Target, the bifunctional inhibitor/plant lipid transfer protein/seed storage helical domain-containing protein from Lactuca: MNVPYVYGIAMILFGTLLLVKTQGGITSLYCDIEKLIPCLQYGDPAVRPPSRDSECCINIREQEPCLCMFWRDPEFQEEFDTPGALRVARFCRITLPNAAICG

Starting nanobody (VHH), numbered sequentially along the chain: QVQLQESGGGLVQAGGSLRLSCAASGSVFRLNKRGWYRQAPGKQRELLASIGFQGKAKYADSVKDRFTISRDNAKNTVYLQINSLKPEDTAVYYCNSRPIVILPGEEEYWGQGTQVTVSS

Predicted complex (target, then binder):
Amino acid sequence: MNVPYVYGIAMILFGTLLLVKTQGGITSLYCDIEKLIPCLQYGDPAVRPPSRDSECCINIREQEPCLCMFWRDPEFQEEFDTPGALRVARFCRITLPNAAICG
Amino acid sequence: QVQLQESGGGLVQAGGSLRLSCAASGSVFRLNKRGWYRQAPGKQRELLASIGFQGKAKYADSVKDRFTISRDNAKNTVYLQINSLKPEDTAVYYCNSRPIVILPGEEEYWGQGTQVTVSS
Repeated sequence: MNVPYVYGIAMILFGTLLLVKTQGGITSLYCDIEKLIPCLQYGDPAVRPPSRDSECCINIREQEPCLCMFWRDPEFQEEFDTPGALRVARFCRITLPNAAICG
Repeated sequence: QVQLQESGGGLVQAGGSLRLSCAASGSVFRLNKRGWYRQAPGKQRELLASIGFQGKAKYADSVKDRFTISRDNAKNTVYLQINSLKPEDTAVYYCNSRPIVILPGEEEYWGQGTQVTVSS
């Protein structure tokens, strides 16, 4: 992939190029927990699971590289460590953060 | 920046009740946890209650039978209903707001406080 190479060069030159967009924008460097709001409804088991094209799945897949950073905050775990998170992960095809993955 | 304003404090007789409000304004961070604290003269600030974005409340043991926290996300406001007030409840009451995840450049925010005075 060309993304790691671009980051390396950019970081040396300016120290602030972590803000520069790469491959499909700045999603991996531009974390926004509020993108997860559309997924909150799936905590209710009566709500149909998210489709892969739903706003929830689109957003959480974009934010997937950020989930470990979010997860390390204990308040995130308390708010979002729910059975609904398992449904979202399964139907959107993402990997949920946990100690083994995030360290 | 988030600005928090408490209201609803005042002088009340023992056995009475008050409803405290804390409105948030400015660049409001929507996914936040809200809390109520108090501080009496010469004492440390004490957490009384907190409430998650989706409404899960937690209480300090000392107040859980008398205090109720709630929030209205549409109004960016958190409330503390304080019942059966005792002179020991006399303090400045503070609200706070914490982003669910604190990102670089973010922090908890605190209100200025509202005085609650309970007379015998």

All structures and outcomes here come from computational prediction of the complex and its interface, not from measurement.

## Round 1: I102N

The CDR3 mutation I102N gives a predicted loss against the starting design, which remains the current lead. Asn102 keeps the backbone hydrogen bond to target Asp73, but binder Arg98 shifts its salt bridge from that aspartate to target Glu75, and binder Gln54 loses a hydrogen bond to target Glu79. Isoleucine may matter indirectly, by shaping the loop.

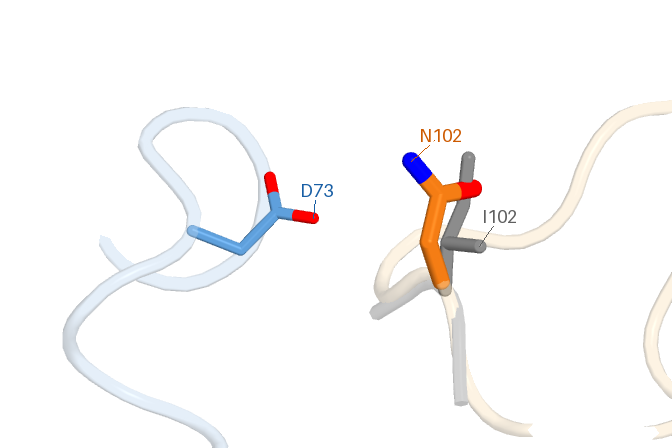
I102N beside target Asp73, with the old side chain in gray, the new one in orange and the target in blue. Throughout, dashed lines are the polar contacts of just the one model drawn; the discussion ignores those that don't recur across predictions.

## Round 2: R98E

With R98E, also in CDR3, predicted binding is weaker. Arg98 forms a salt bridge with target Asp73 and lies against Glu75, whereas the variant cannot be placed reliably on the target. Repulsion between the new glutamate and these acidic residues is a likely cause.

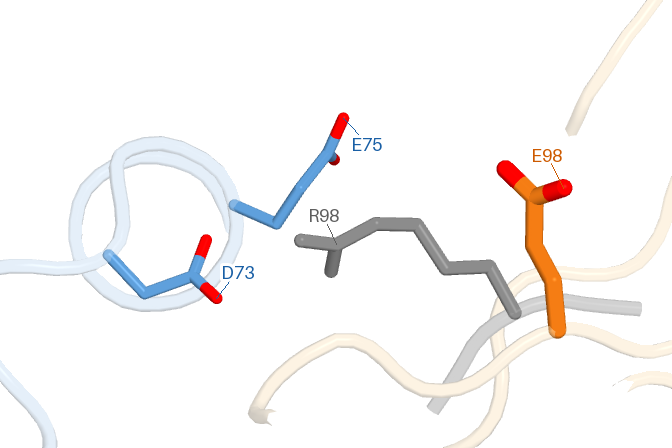
R98E with target Asp73 and Glu75.

## Round 3: I102R

The I102R variant is expected to be a weaker binder. The backbone hydrogen bond to target Asp73 gives way to a glancing contact, binder Arg98 again trades Asp73 for Glu75, and binder Leu103 leaves target Met69. A positive charge near an acidic residue does not necessarily pair with it.

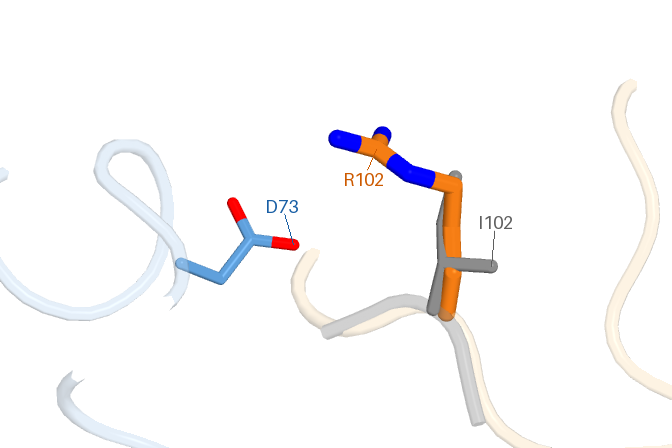
I102R next to target Asp73.

## Round 4: V101F

V101F in CDR3 leaves predicted binding about the same and is not kept. Val101 rests against target Ile33, Phe70 and Phe76. The phenylalanine exchanges Phe76 for Met69, while binder Leu103 loses its own contact with that methionine, so the larger ring seems only to redistribute hydrophobic contact.

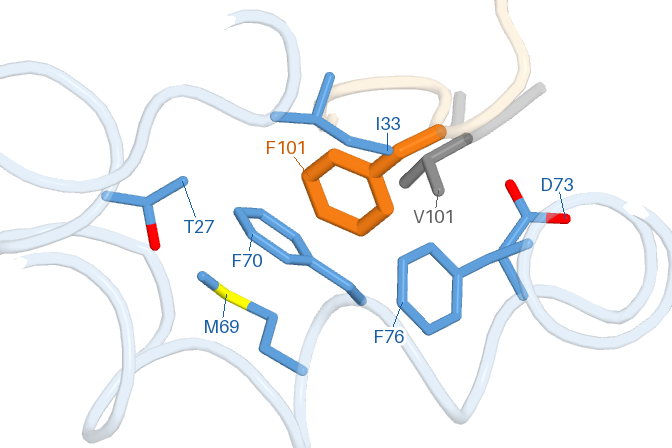
V101F among target Ile33, Met69, Phe70 and Phe76.

## Round 5: I100S

I100S in CDR3 brings a large predicted loss. Ile100 sits among target Ile33, Phe76, Glu79 and Phe80, a mostly hydrophobic helical surface. The variant has no dependable binding geometry, plausibly because serine is too small and polar to cover this patch.

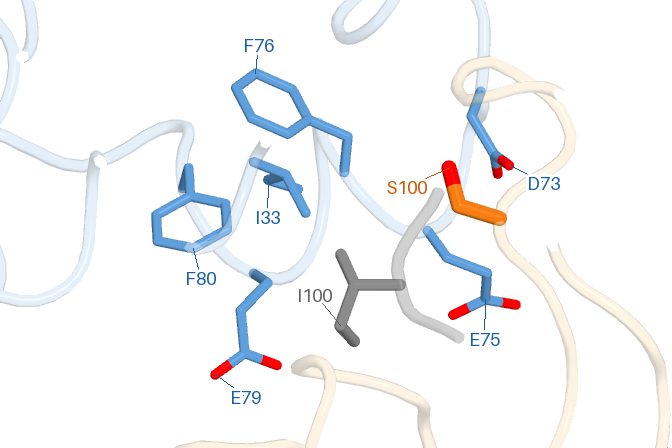
I100S overlaid on the current lead's pose, with target Ile33, Phe76, Glu79 and Phe80.

## Round 6: I100L

The I100L mutation is computed to be unfavorable. Leucine still meets target Ile33, Phe76 and Glu79, but reaches Glu75 in place of Phe80. Binder Arg98 also loses its contacts with target Asp73 and Glu75, and binder Gln54 its backbone hydrogen bond to Glu79. The loss is smaller than with serine, suggesting that hydrophobicity helps but that isoleucine's branching matters too.

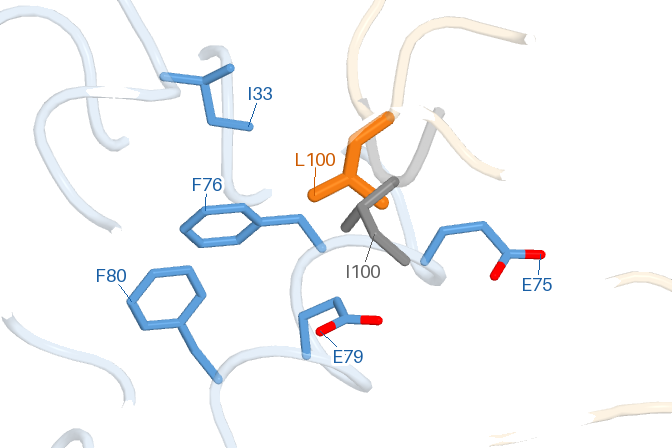
I100L with target Ile33, Glu75, Phe76, Glu79 and Phe80.

## Round 7: L31Y

With L31Y in CDR1, the nanobody is predicted to bind much more weakly. Leu31 nestles against target Ile33 and Ile37, an aliphatic surface that suits it. No reliable placement emerges for the variant; tyrosine's longer ring and polar hydroxyl may not fit this space.

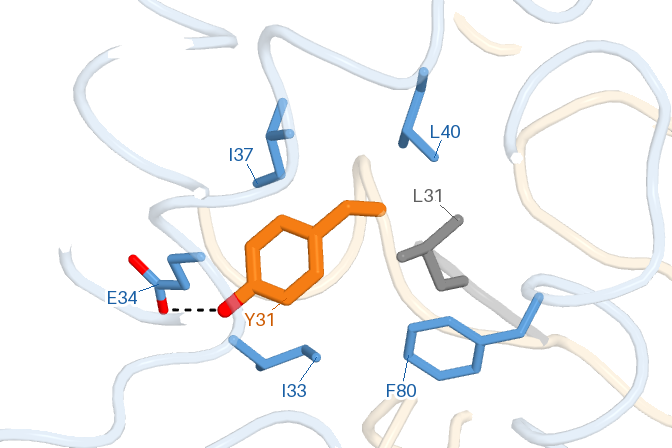
L31Y near target Ile33, Glu34, Ile37, Leu40 and Phe80.

## Round 8: R30W

R30W in CDR1 is computed to be strongly unfavorable. Arg30 lies along target Glu34 and Ile37, holding the glutamate through both a salt bridge and a backbone hydrogen bond. The variant's position on the target is uncertain, but tryptophan cannot supply the charge pairing, which probably contributes to the loss.

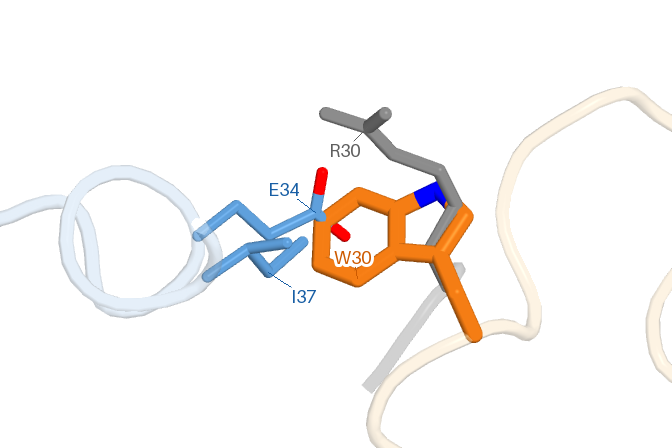
R30W superimposed on the current lead's pose, beside target Glu34 and Ile37.

## Round 9: V101G

V101G gives a predicted gain, and this variant becomes the current lead. Valine's contacts with target Ile33, Phe70 and Phe76 disappear, and Gly101 makes a backbone hydrogen bond to Asp73 instead. Elsewhere, binder Leu31 gains a backbone hydrogen bond to target Glu34 and binder Phe53 reaches target Ile37, although binder Ile100 leaves target Ile33. Together with the neutral V101F, this suggests that side-chain packing here is worth less than letting the backbone approach the target.

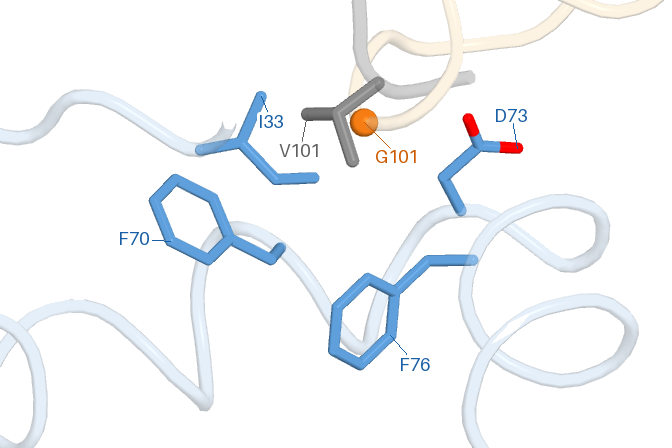
V101G with target Ile33, Phe70, Asp73 and Phe76.

## Round 10: P104Y

After P104Y in CDR3, predicted binding is weaker than for the new lead. Neither proline nor tyrosine makes a consistent contact with the target, so contacts do not explain the result. Proline's rigid ring may help hold the loop in shape.

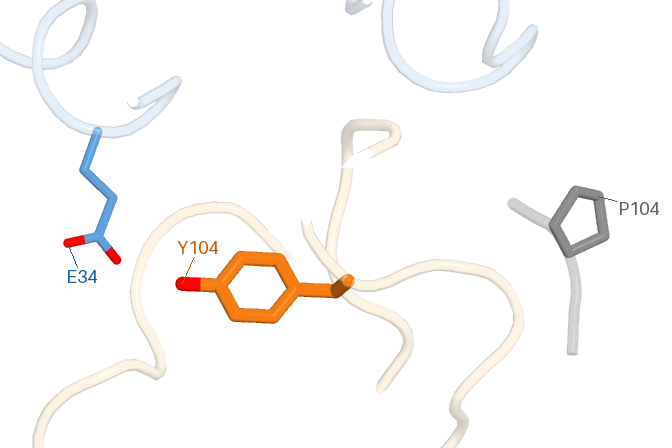
P104Y with target Glu34, the previous binder overlaid on the variant's pose.

## Round 11: R98Y

The R98Y variant is expected to be a far weaker binder. It gives up the arginine that pairs with target Asp73 and leans on Glu75, and its complex cannot be modelled with confidence. Since both glutamate and tyrosine fare worse here, this acidic patch appears to prefer a long, positively charged side chain.

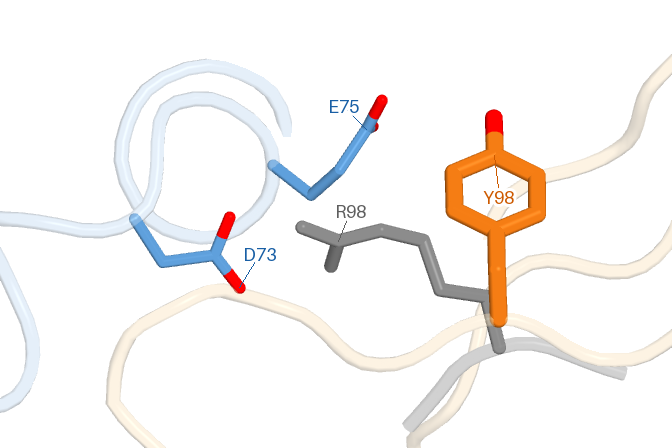
R98Y laid over the current lead's pose, with target Asp73 and Glu75.

## Round 12: I102G

I102G results in a predicted loss. The backbone hydrogen bond to target Asp73 survives, binder Lys33 gains a salt bridge to target Glu78, and binder Leu103 meets target Phe70. Binder Arg98, however, lets go of Asp73 and Glu75. Every replacement tried for Ile102 breaks the salt bridge between Arg98 and Asp73, supporting the idea that isoleucine helps position the loop for it.

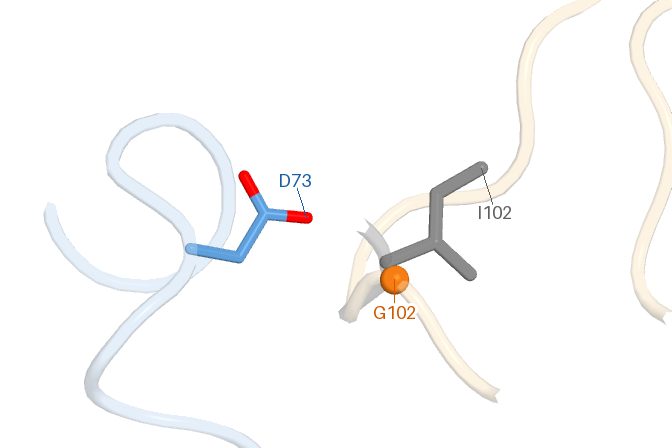
I102G beside target Asp73.

## Round 13: K58R

K58R in CDR2 is computed to be roughly neutral, and the current lead keeps its lysine. Either residue forms a salt bridge with target Glu78, so the positive charge probably matters more than the group that carries it.

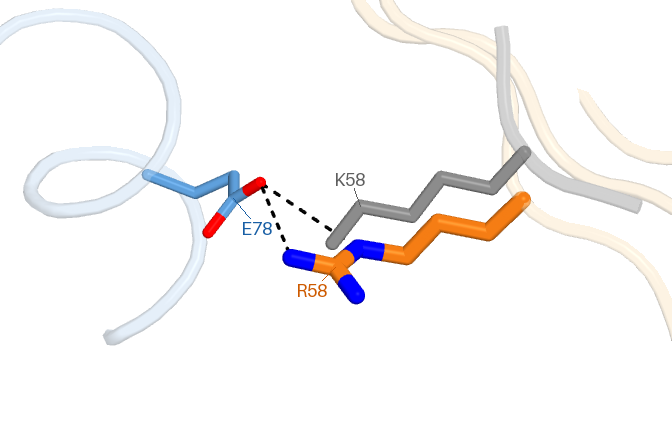
K58R with target Glu78.

## Round 14: L31G

L31G produces a large predicted loss. In the current lead, Leu31 contacts target Ile33, Ile37 and Phe80 and makes a backbone hydrogen bond to Glu34; glycine only grazes Glu34. New contacts from binder Phe53, Ile102 and Leu103 do not compensate. Read alongside L31Y, this points to a site that needs a medium-sized hydrophobic side chain.

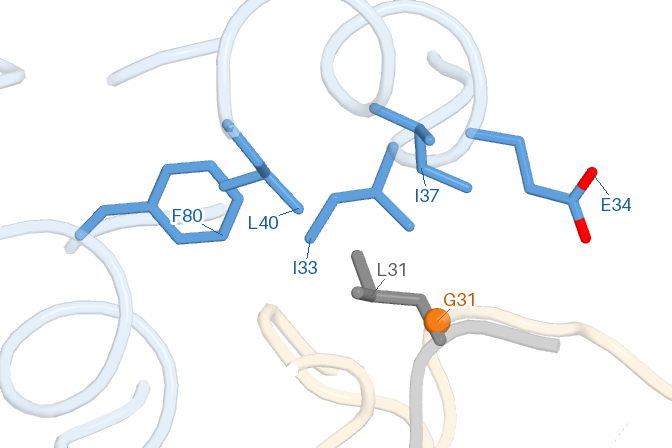
L31G among target Ile33, Glu34, Ile37, Leu40 and Phe80.

## Round 15: F29I

With F29I in CDR1, the design is predicted to bind more tightly, and the mutation joins V101G in the current lead. Phe29 lies against target Ile33 and Glu34, which Ile29 only brushes. In CDR3, Ile102 now settles against target Asp73, and binder Leu103 against target Cys31 and Phe70. Meanwhile, binder Leu31 loses its backbone hydrogen bond to target Glu34, and binder Arg98 and Ile100 move off target Glu75. The benefit may be indirect, with the smaller residue letting the loops seat differently.

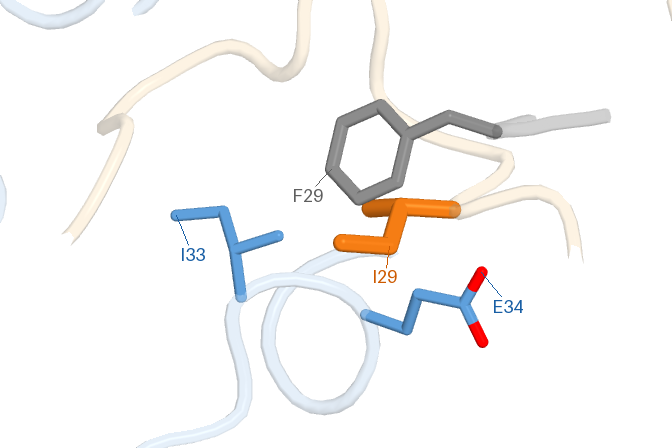
F29I next to target Ile33 and Glu34.

## Round 16: G52H

G52H in CDR2 is computed to be unfavorable. Gly52 makes only slight contact with target Glu79, while histidine adds a hydrogen bond to target Glu75. That added bond does not account for the loss; the position may have little room for a side chain or depend on glycine's backbone freedom.

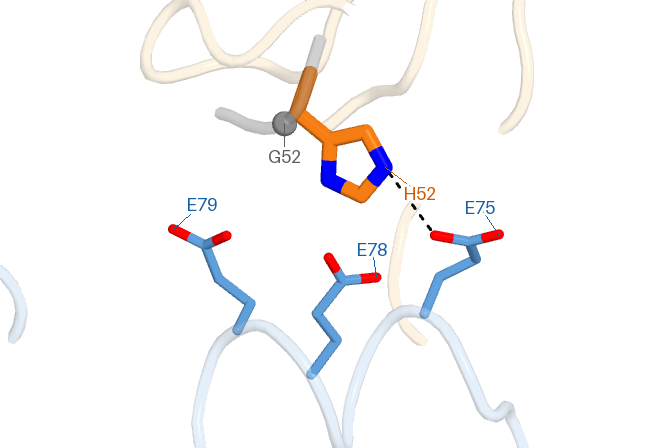
G52H with target Glu75, Glu78 and Glu79.

## Round 17: I100N

For I100N, predicted binding is much weaker. Ile100 in the current lead is seated against target Phe76, Glu79 and Phe80, and the variant yields no trustworthy arrangement of the complex. As with serine, a polar side chain seems a poor partner for the target's aromatic rings.

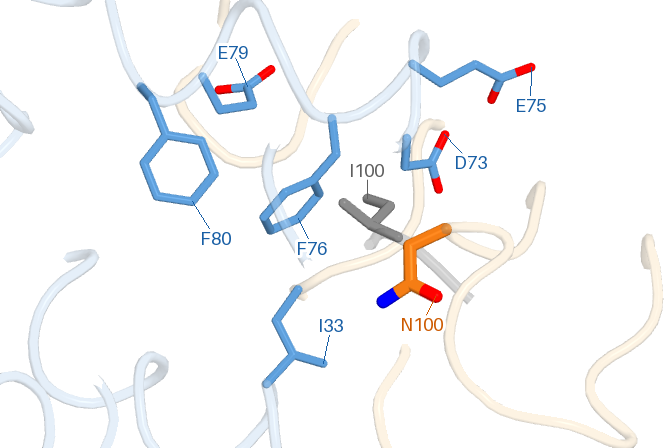
I100N amid target residues including Phe76, Glu79 and Phe80.

## Round 18: G52D

The G52D variant is predicted to bind more weakly. Where glycine only skims target Glu79, aspartate presses against it and brings like charges together, and binder Phe53 loses its backbone hydrogen bond to that glutamate. Repulsion probably contributes, though the histidine result suggests that adding a side chain here is itself costly.

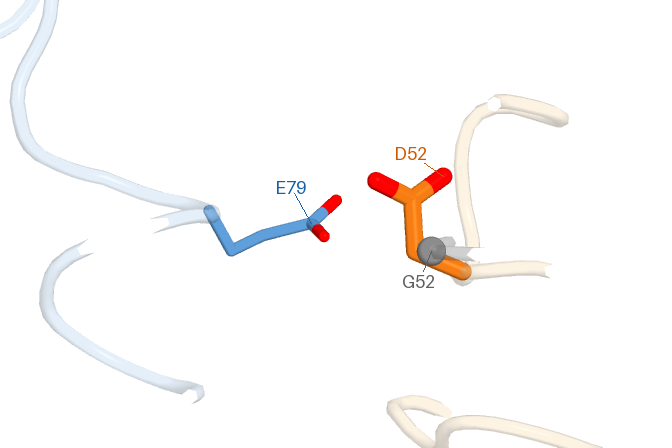
G52D beside target Glu79.

## The final design and what the target favors

The best design overall is the lead from round 15, carrying V101G and F29I: QVQLQESGGGLVQAGGSLRLSCAASGSVIRLNKRGWYRQAPGKQRELLASIGFQGKAKYADSVKDRFTISRDNAKNTVYLQINSLKPEDTAVYYCNSRPIGILPGEEEYWGQGTQVTVSS

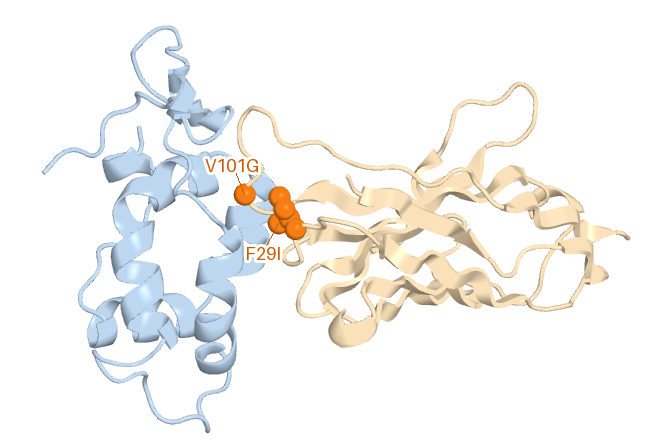
The whole final complex, with the target in pale blue, the binder in pale orange and the mutated positions, Ile29 and Gly101, as orange spheres.

This design is expected to be a far stronger binder than the starting nanobody, and its interface is modelled with confidence.

The predictions favor closely fitted aliphatic side chains on the target's hydrophobic helical surface: binder Leu31 against Ile33, Ile37 and Phe80, and binder Ile100 against Phe76, Glu79 and Phe80. Binder Phe53 extends this coverage to target Ile37 and Leu40, binder Leu103 covers target Cys31, Met69 and Phe70, and binder Gln54 hydrogen-bonds to target Glu79, although no round tests these positions.

They also favor positive charges opposite the target's acidic residues, with binder Arg30 facing Glu34 and binder Arg98 facing Asp73. Lysine or arginine at binder position 58 serves for target Glu78, and the untested binder Lys33 pairs with target Glu75. Within the binder's loops, the preferred residues are glycine at 52 and 101, isoleucine at 29 and 102, and proline at 104, probably for the shape and close approach they allow.

The predictions disfavor polar residues or even leucine at binder position 100, glycine or tyrosine at 31, loss of the positive charge at 30 or 98, and bulky or acidic residues at 52. Both predicted gains come from making a side chain smaller next to a key contact residue while leaving that residue in place.